A tryptophan sits on a strand of the Prophage PSSB64-02 target, just ahead of a stretch rich in aspartate and glutamate. The site therefore offers a binder both an aromatic surface and plenty of negative charge.

Target sequence: MPEEKLIGPVEVTRDEDGYWYHPEIPNFDEDHAAYKAWLDGQQLKVVGWHMDSDLESHPYWEEGAANCLGWEPEAPAEPGWFLLGIFDTDDGPYVQWARRLVTP

Starting minibinder, 83 residues long: GALSEKAEERERRNAFLRPVRAEILALVARGELTWRNRDEYLAFYRRRIERHLAAEGKLNLEFVDGEMAYIDQNVEKAIARAQ

The predicted pose of the binder on its target:
């Protein structure tokens, strides 16, 4: 079996609540430090932001809905960004994008 | 109560952040914020956001990182459209 490879863009299939995570990200059992260390080994630039910044209102906050349906976050402007995930957090839904670091 | 207090904190936060984001984009539209000086402007606005949240006892650097990433990508798109 080949060694684990650097991840890249894949087809995005958000679930019925609008959430998604890149299927090639290992399960770290909520160990954020392990996730961040893994990202460093992937040589990716990672950015993210909350739905609350992008949308002025949504049933998530107003009606206690547990979904982010209707939120269509846009990728950053530069070419080469791919989705890492759309997931729930203590501050509401959050999107994460990745772009391959270009070594000079 | 506690639920009402969290809702008020969210609303106060957005009442500050939404005008700040609009102010930044207006600077791009006027040609005052450009690719050459964007890092200085973004650092200035990061410090403003940090000071505001700290004054309310709510400074969270991970949250600020997300806000600055959102601002950064919107500034990039706005500069590109102005060219």
């Amino acid at each position: 079996m080949p060694e684990e490879k650097l991840i890249g863009p894949v087809e995005v299939t958000r679930d019925e609540d609008g959430y998604w995570y890149h299927p090639e990200i290992p399960n770290f059992d909520e160990d954020h430090a392990a996730y961040k260390a893994w990202l460093d080994g992937q040589q990716l630039k990672v950015v993210g932001w909350h739905m609350d910044s992008d949308l002025e209102s949504h049933p998530y906050w107003e009606e206690g809905a547990a979904n982010c349906l209707g939120w269509e976050p846009e990728a950053p402007a530069e070419p080469g960004w791919f989705l890492l995930g759309i997931f729930d957090t203590d501050d509401g839904p959050y999107v994460q994008w990745a772009r391959r670091l270009v070594t000079p | 109560g506690a639920l009402s207090e969290k809702a008020e904190e969210r609303e106060r936060r957005n009442a500050f952040l939404r005008p700040v984001r609009a102010e930044i984009l207006a600077l791009v539209a006027r040609g005052e914020l450009t690719w050459r000086n964007r890092d200085e402007y973004l650092a200035f606005y990061r410090r403003r956001i940090e000071r505001h949240l700290a004054a309310e006892g709510k400074l969270n650097l991970e949250f600020v990182d997300g806000e600055m990433a959102y601002i950064d990508q919107n500034v990039e798109k706005a500069i590109a459209r102005a060219q």

That tryptophan is Trp49, and at the start the binder's Tyr70 and Gln73, on helix 3, lay against it. On the binder's helix 1, Arg10 and Arg13 formed salt bridges with target Asp52. All structures and binding effects described here were computed, and none was tested by experiment. Each variant was made from the best design so far, the incumbent, and compared with it.

## Variant 1: Q73N

Q73N was predicted to roughly match the incumbent. On helix 3, glutamine had touched target Trp49 and Pro76. The shorter asparagine kept Pro76, gave up Trp49 and hydrogen-bonded to the backbone of target Ala77. The trade appeared to be even, and the mutation was not kept.

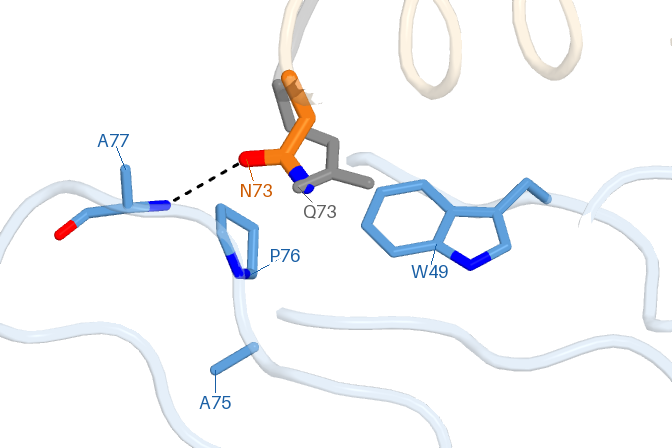
Q73N beside target Trp49, Pro76 and Ala77, with the old side chain in gray, the new one in orange and target residues in blue. Here and below, any dashes link polar atoms that lie close in one sampled model; the discussion ignores those that don't recur across predictions.

## Variant 2: G66N

The binder bearing G66N was predicted to stick far worse than the incumbent. Gly66, on helix 3, had only grazed target Gly48 and Trp49, and with asparagine there the binder could not be placed reliably. There may have been too little room for an amide so close to the strand. Glycine stayed.

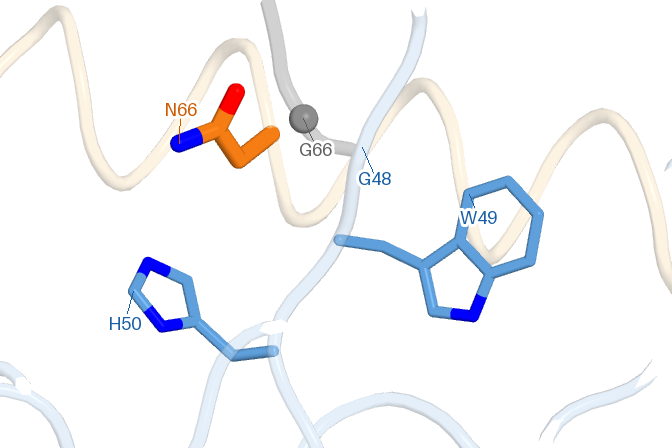
G66N beside target Gly48, Trp49 and His50.

## Variant 3: E9R

E9R gave a binder modeled as about as tight as the incumbent. The helix 1 glutamate had made no lasting contact, whereas arginine formed a salt bridge with target Asp91 and a hydrogen bond to the backbone of target Asp90. A positive charge suits that acidic loop, so the contacts did not explain the lack of gain. The incumbent stood.

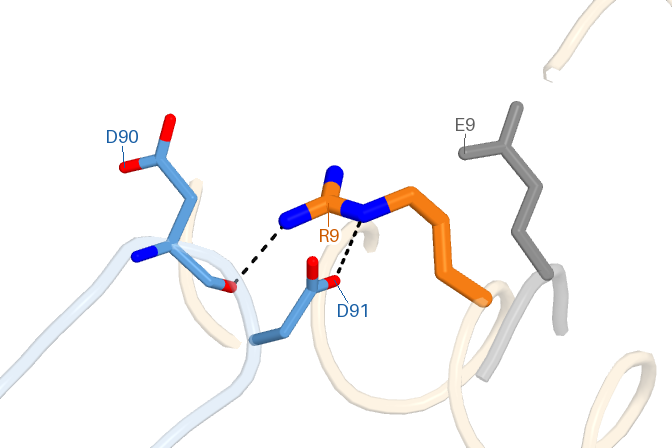
E9R near target Asp90 and Asp91, with the old binder overlaid on the new pose.

## Variant 4: E62F

E62F was expected to strengthen the complex. The binder's Glu62, on helix 3, had no steady partner, but phenylalanine settled against target His50 and Tyr94. Covering those rings with a nonpolar side chain probably turned an idle position into useful interface. This variant became the incumbent.

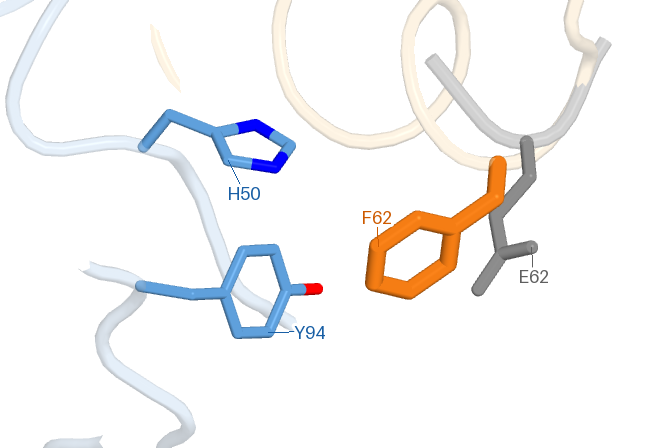
E62F beside target His50 and Tyr94.

## Variant 5: G66S

G66S outperformed the incumbent by a wide predicted margin. Where glycine had brushed target Gly48 and Trp49, serine rested against target Tyr94 and hydrogen-bonded to it. Binder Ala69 also came into contact with target Val47. Serine was probably small enough to fit where asparagine had not, while still supplying a hydroxyl. It was carried forward.

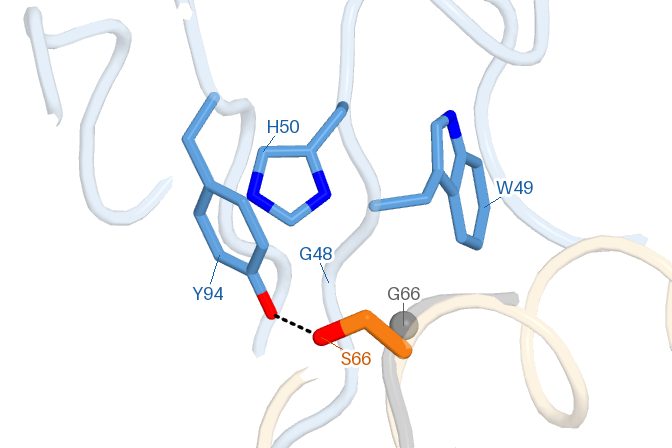
G66S among target Gly48, Trp49, His50 and Tyr94.

## Variant 6: K6R/L25E/Q73N

With K6R/L25E/Q73N, the binder was predicted to hold the target better than the incumbent did. On helix 1, Arg6 kept lysine's hydrogen bond to the backbone of target Asp90, and added contact with target Trp61 and a salt bridge with target Asp91. Binder position 25 had no steady contact before or after. Asn73 again bonded to the backbone of target Ala77, this time retaining both Trp49 and Pro76.

Elsewhere, binder Arg10 moved its salt bridge from target Asp52 to target Glu62 and reached the backbone of target His58, while binder Arg13 lost its salt bridges. Arginine's broad, charged tip plausibly suited position 6, but K6R was never tried alone, so the credit belonged to the set. All three mutations were kept.

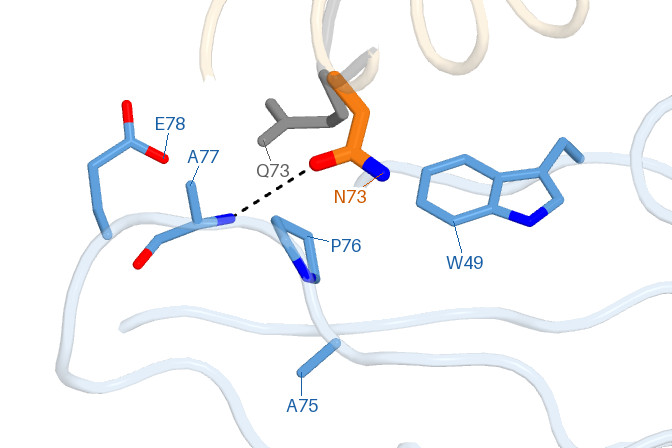
Q73N beside target Trp49, Pro76 and Ala77.

## Variant 7: L17G/R18L/F62M

L17G/R18L/F62M produced a far looser predicted binder and was dropped. In the incumbent, Leu17 had touched target Ser53, Arg18 had paired with target Glu56, and Phe62 had covered target His50 and Tyr94. The variant had no trustworthy binding arrangement. Lost charge, lost aromatic contact or a helix loosened by glycine could each have contributed.

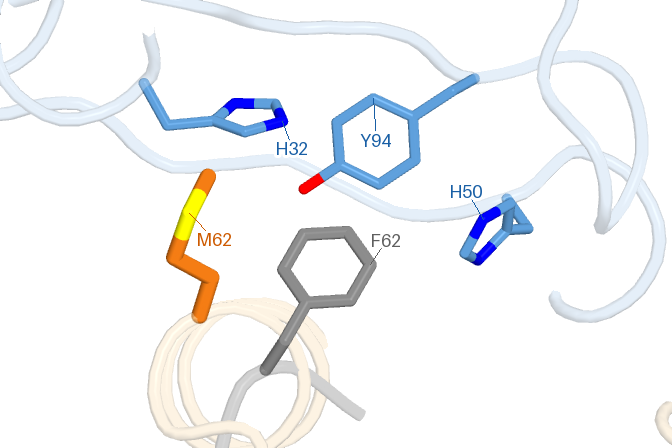
F62M near target His32, His50 and Tyr94.

## Variant 8: R10T/Y70G/N73A

R10T/Y70G/N73A was expected to weaken the complex greatly. Binder Arg10 had engaged target Asp52, His58 and Glu62, Tyr70 had lain across target Trp49, Ser53 and Asp54, and Asn73 had bonded to target Ala77. With all three shortened, the binder's placement became uncertain, perhaps because both helices lost support at once. The set was discarded.

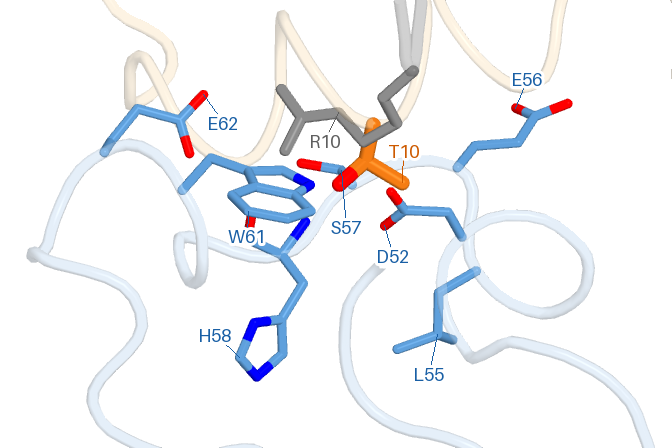
R10T near target Asp52, His58 and Glu62, with the variant overlaid on the earlier design's pose.

## Variant 9: E67A

E67A fell far short of the incumbent in the predictions and was not kept. The helix 3 glutamate had hydrogen-bonded to target Ser53, which alanine's methyl group cannot do. The binder shifted, Arg6 lost its salt bridge with target Asp91, and Arg10 left target His58 and Glu62 for Asp52 and Glu56. That modest-looking bond may have helped align the whole interface.

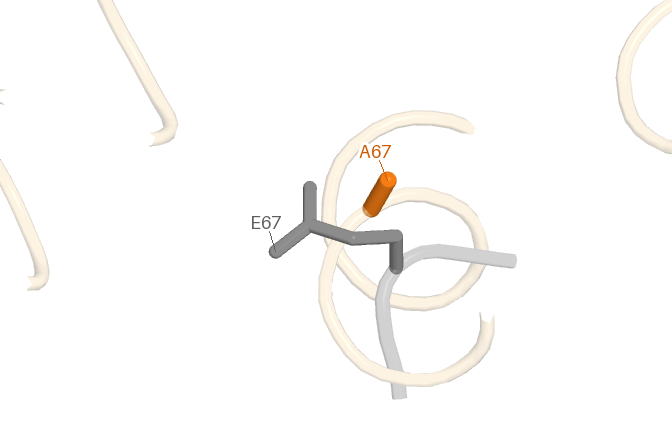
E67A, with the old binder overlaid on the new pose.

## Variant 10: L3Q/N14K/S66D

The binder carrying L3Q/N14K/S66D was computed to stick far worse, leaving the incumbent in place. Binder Leu3 had leaned on target Trp61 and Gly64, Asn14 had bonded to the backbone of target Glu56, and Ser66 to target Tyr94. No dependable complex emerged to show new contacts. Aspartate in the seemingly cramped position 66 was one suspect, though the mutations could not be separated.

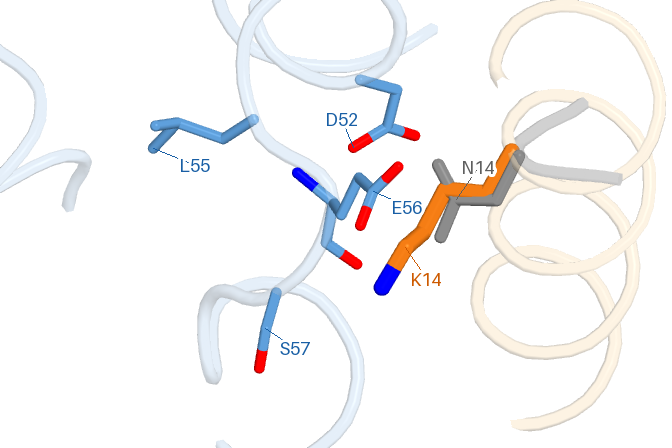
N14K near target Asp52, Leu55 and Glu56, with the variant overlaid on the earlier design's pose.

## Variant 11: R13T/R18V/F62M

R13T/R18V/F62M made a much looser binder in the modeling and was set aside. Binder Arg13 had touched target Asp52 and Ser53, Arg18 had paired with target Glu56, and Phe62 had met target His50 and Tyr94. None of the replacements held a steady contact, and binder Arg6 and Arg10 changed partners. Removing positive charges and an aromatic ring probably cost more than that rearrangement recovered.

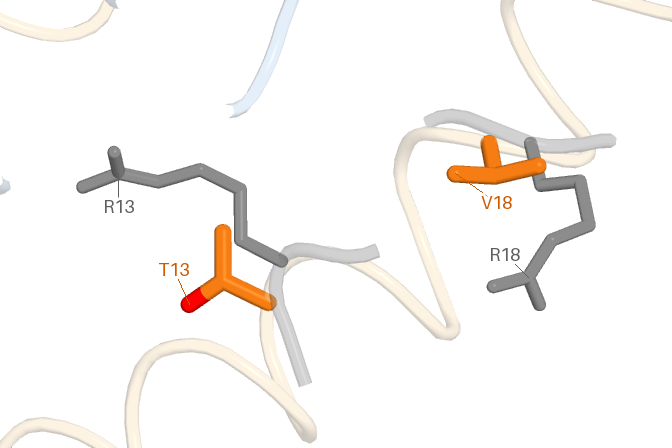
R13T/R18V, with the old binder overlaid on the new pose.

## Variant 12: R10K/L17F/E76D

R10K/L17F/E76D was expected to leave the complex much weaker and was not adopted. Binder Lys10 touched target Asp52 and Trp61 but lacked arginine's bonds to target His58 and Glu62. Phe17 lost leucine's contact with target Ser53. Asp76 lay against target Val47, whereas glutamate had sat near the like charge of target Glu78. The binder also shifted, so any relief from repulsion was apparently outweighed.

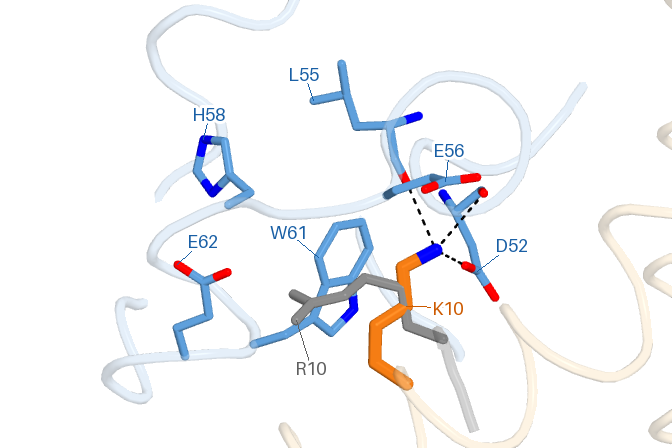
R10K near target Asp52, His58, Trp61 and Glu62.

## Variant 13: R10K

R10K alone was predicted to underperform the incumbent, though less severely than the preceding set. Lysine formed a salt bridge with target Asp52 and bonded to the target backbone at Asp52 and Leu55, replacing arginine's links to His58 and Glu62. Binder Arg6 also lost its hold on target Asp90 and Asp91. Since the charge was unchanged, arginine's reach and hydrogen-bonding geometry probably mattered. Arg10 stayed.

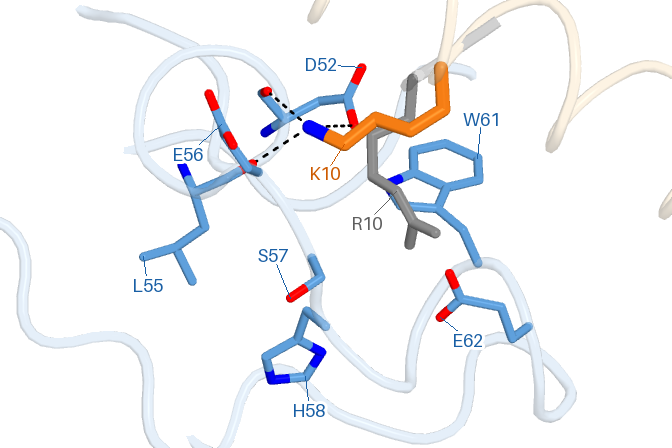
R10K near target Asp52, Leu55, His58 and Glu62.

## Variant 14: S66G

With the reversion S66G, the binder was predicted to stick far worse than the incumbent. Glycine removed the hydroxyl that had bonded to target Tyr94, and the binder could no longer be positioned with confidence. This supported keeping serine, although the contacts did not explain why glycine was more disruptive here than in the starting design.

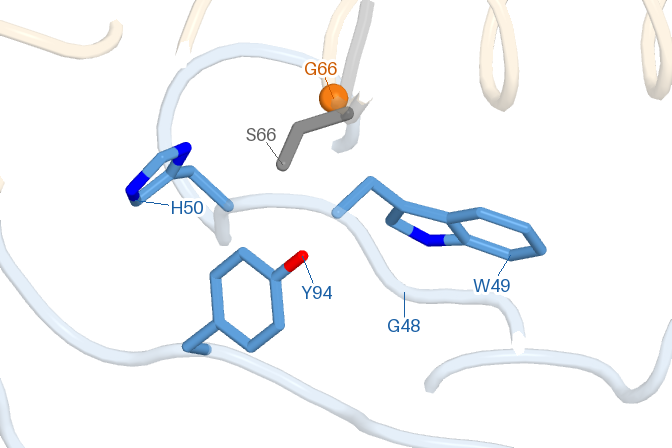
S66G near target Gly48, Trp49, His50 and Tyr94, with the variant overlaid on the earlier design's pose.

## Variant 15: Y70Q

Y70Q yielded a binder computed to be far looser than the incumbent. Like tyrosine, glutamine touched target Trp49 and Ser53 and bonded to the Ser53 backbone, and it exchanged packing against target Asp54 for a hydrogen bond. On helix 1, however, Arg6 lost target Asp91, and Arg10 lost target His58 and Glu62. The broad, rigid ring may have braced the interface in a way a flexible amide could not. Tyrosine was retained.

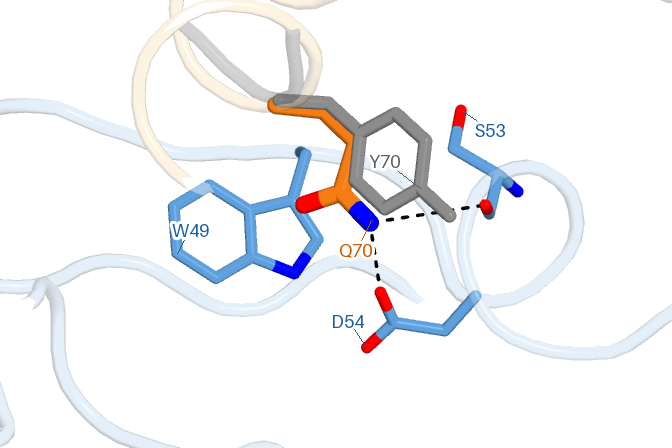
Y70Q beside target Trp49, Ser53 and Asp54.

## Variant 16: N14D

N14D was expected to weaken the complex sharply and was rejected. On helix 1, asparagine had rested against target Glu56 and bonded to its backbone, while the aspartate variant had no reliable placement. Aspartate is nearly the same size, but it lacks the amide's hydrogen-bond donor, and its charge was probably repelled by target Asp52 and Glu56.

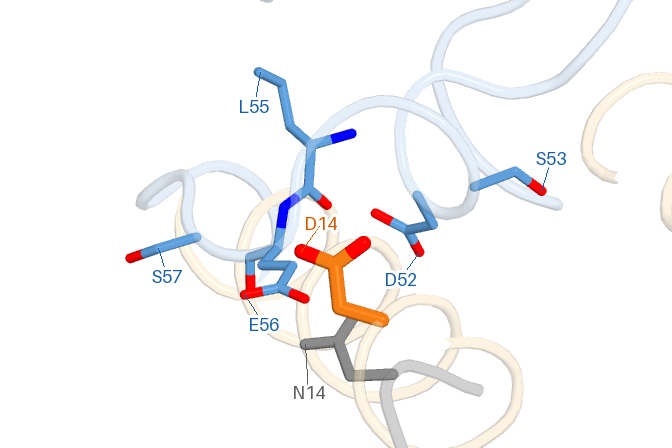
N14D near target Asp52, Ser53 and Glu56, with the variant overlaid on the earlier design's pose.

## What the target wants

The best design was variant 6, which carried K6R/L25E/E62F/G66S/Q73N and was predicted to bind far better than the start.

Final sequence: GALSERAEERERRNAFLRPVRAEIEALVARGELTWRNRDEYLAFYRRRIERHLAAEGKLNLFFVDSEMAYIDNNVEKAIARAQ

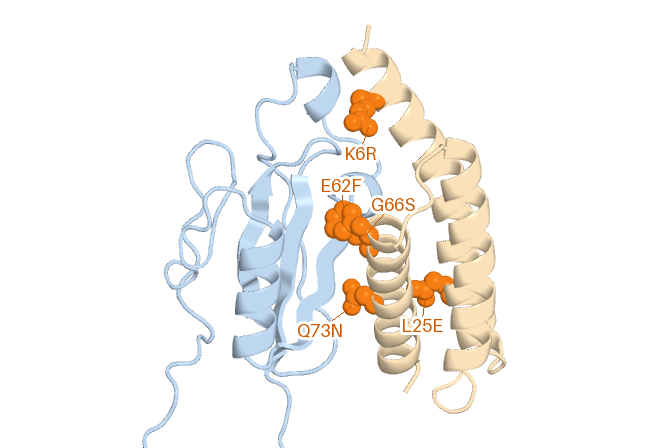
The final complex, with the target in pale blue, the binder in pale orange and side chains that differ from the start as orange spheres.

On the binder's helix 3, the predictions favored an aromatic ring at position 62 against target His50 and Tyr94, and a small hydroxyl at 66 to bond with that tyrosine. They also favored glutamate at 67 for target Ser53 and tyrosine at 70 across target Trp49. Either amide served at 73.

On helix 1, they favored arginine over lysine at 10 and neutral asparagine at 14. Arginines at 6, 13 and 18 complemented the target's acidic surface, though the evidence for them came only from combined mutations, and an extra one at 9 brought no clear gain.

The predictions argued against glycine or a bulkier amide at 66, an acid at 14, and removing either the carboxylate at 67 or the ring at 70. Overall, they favored a binder that fitted closely against the target's aromatic residues with one helix and offered hydrogen-bond donors and positive charge to its acidic patches with the other.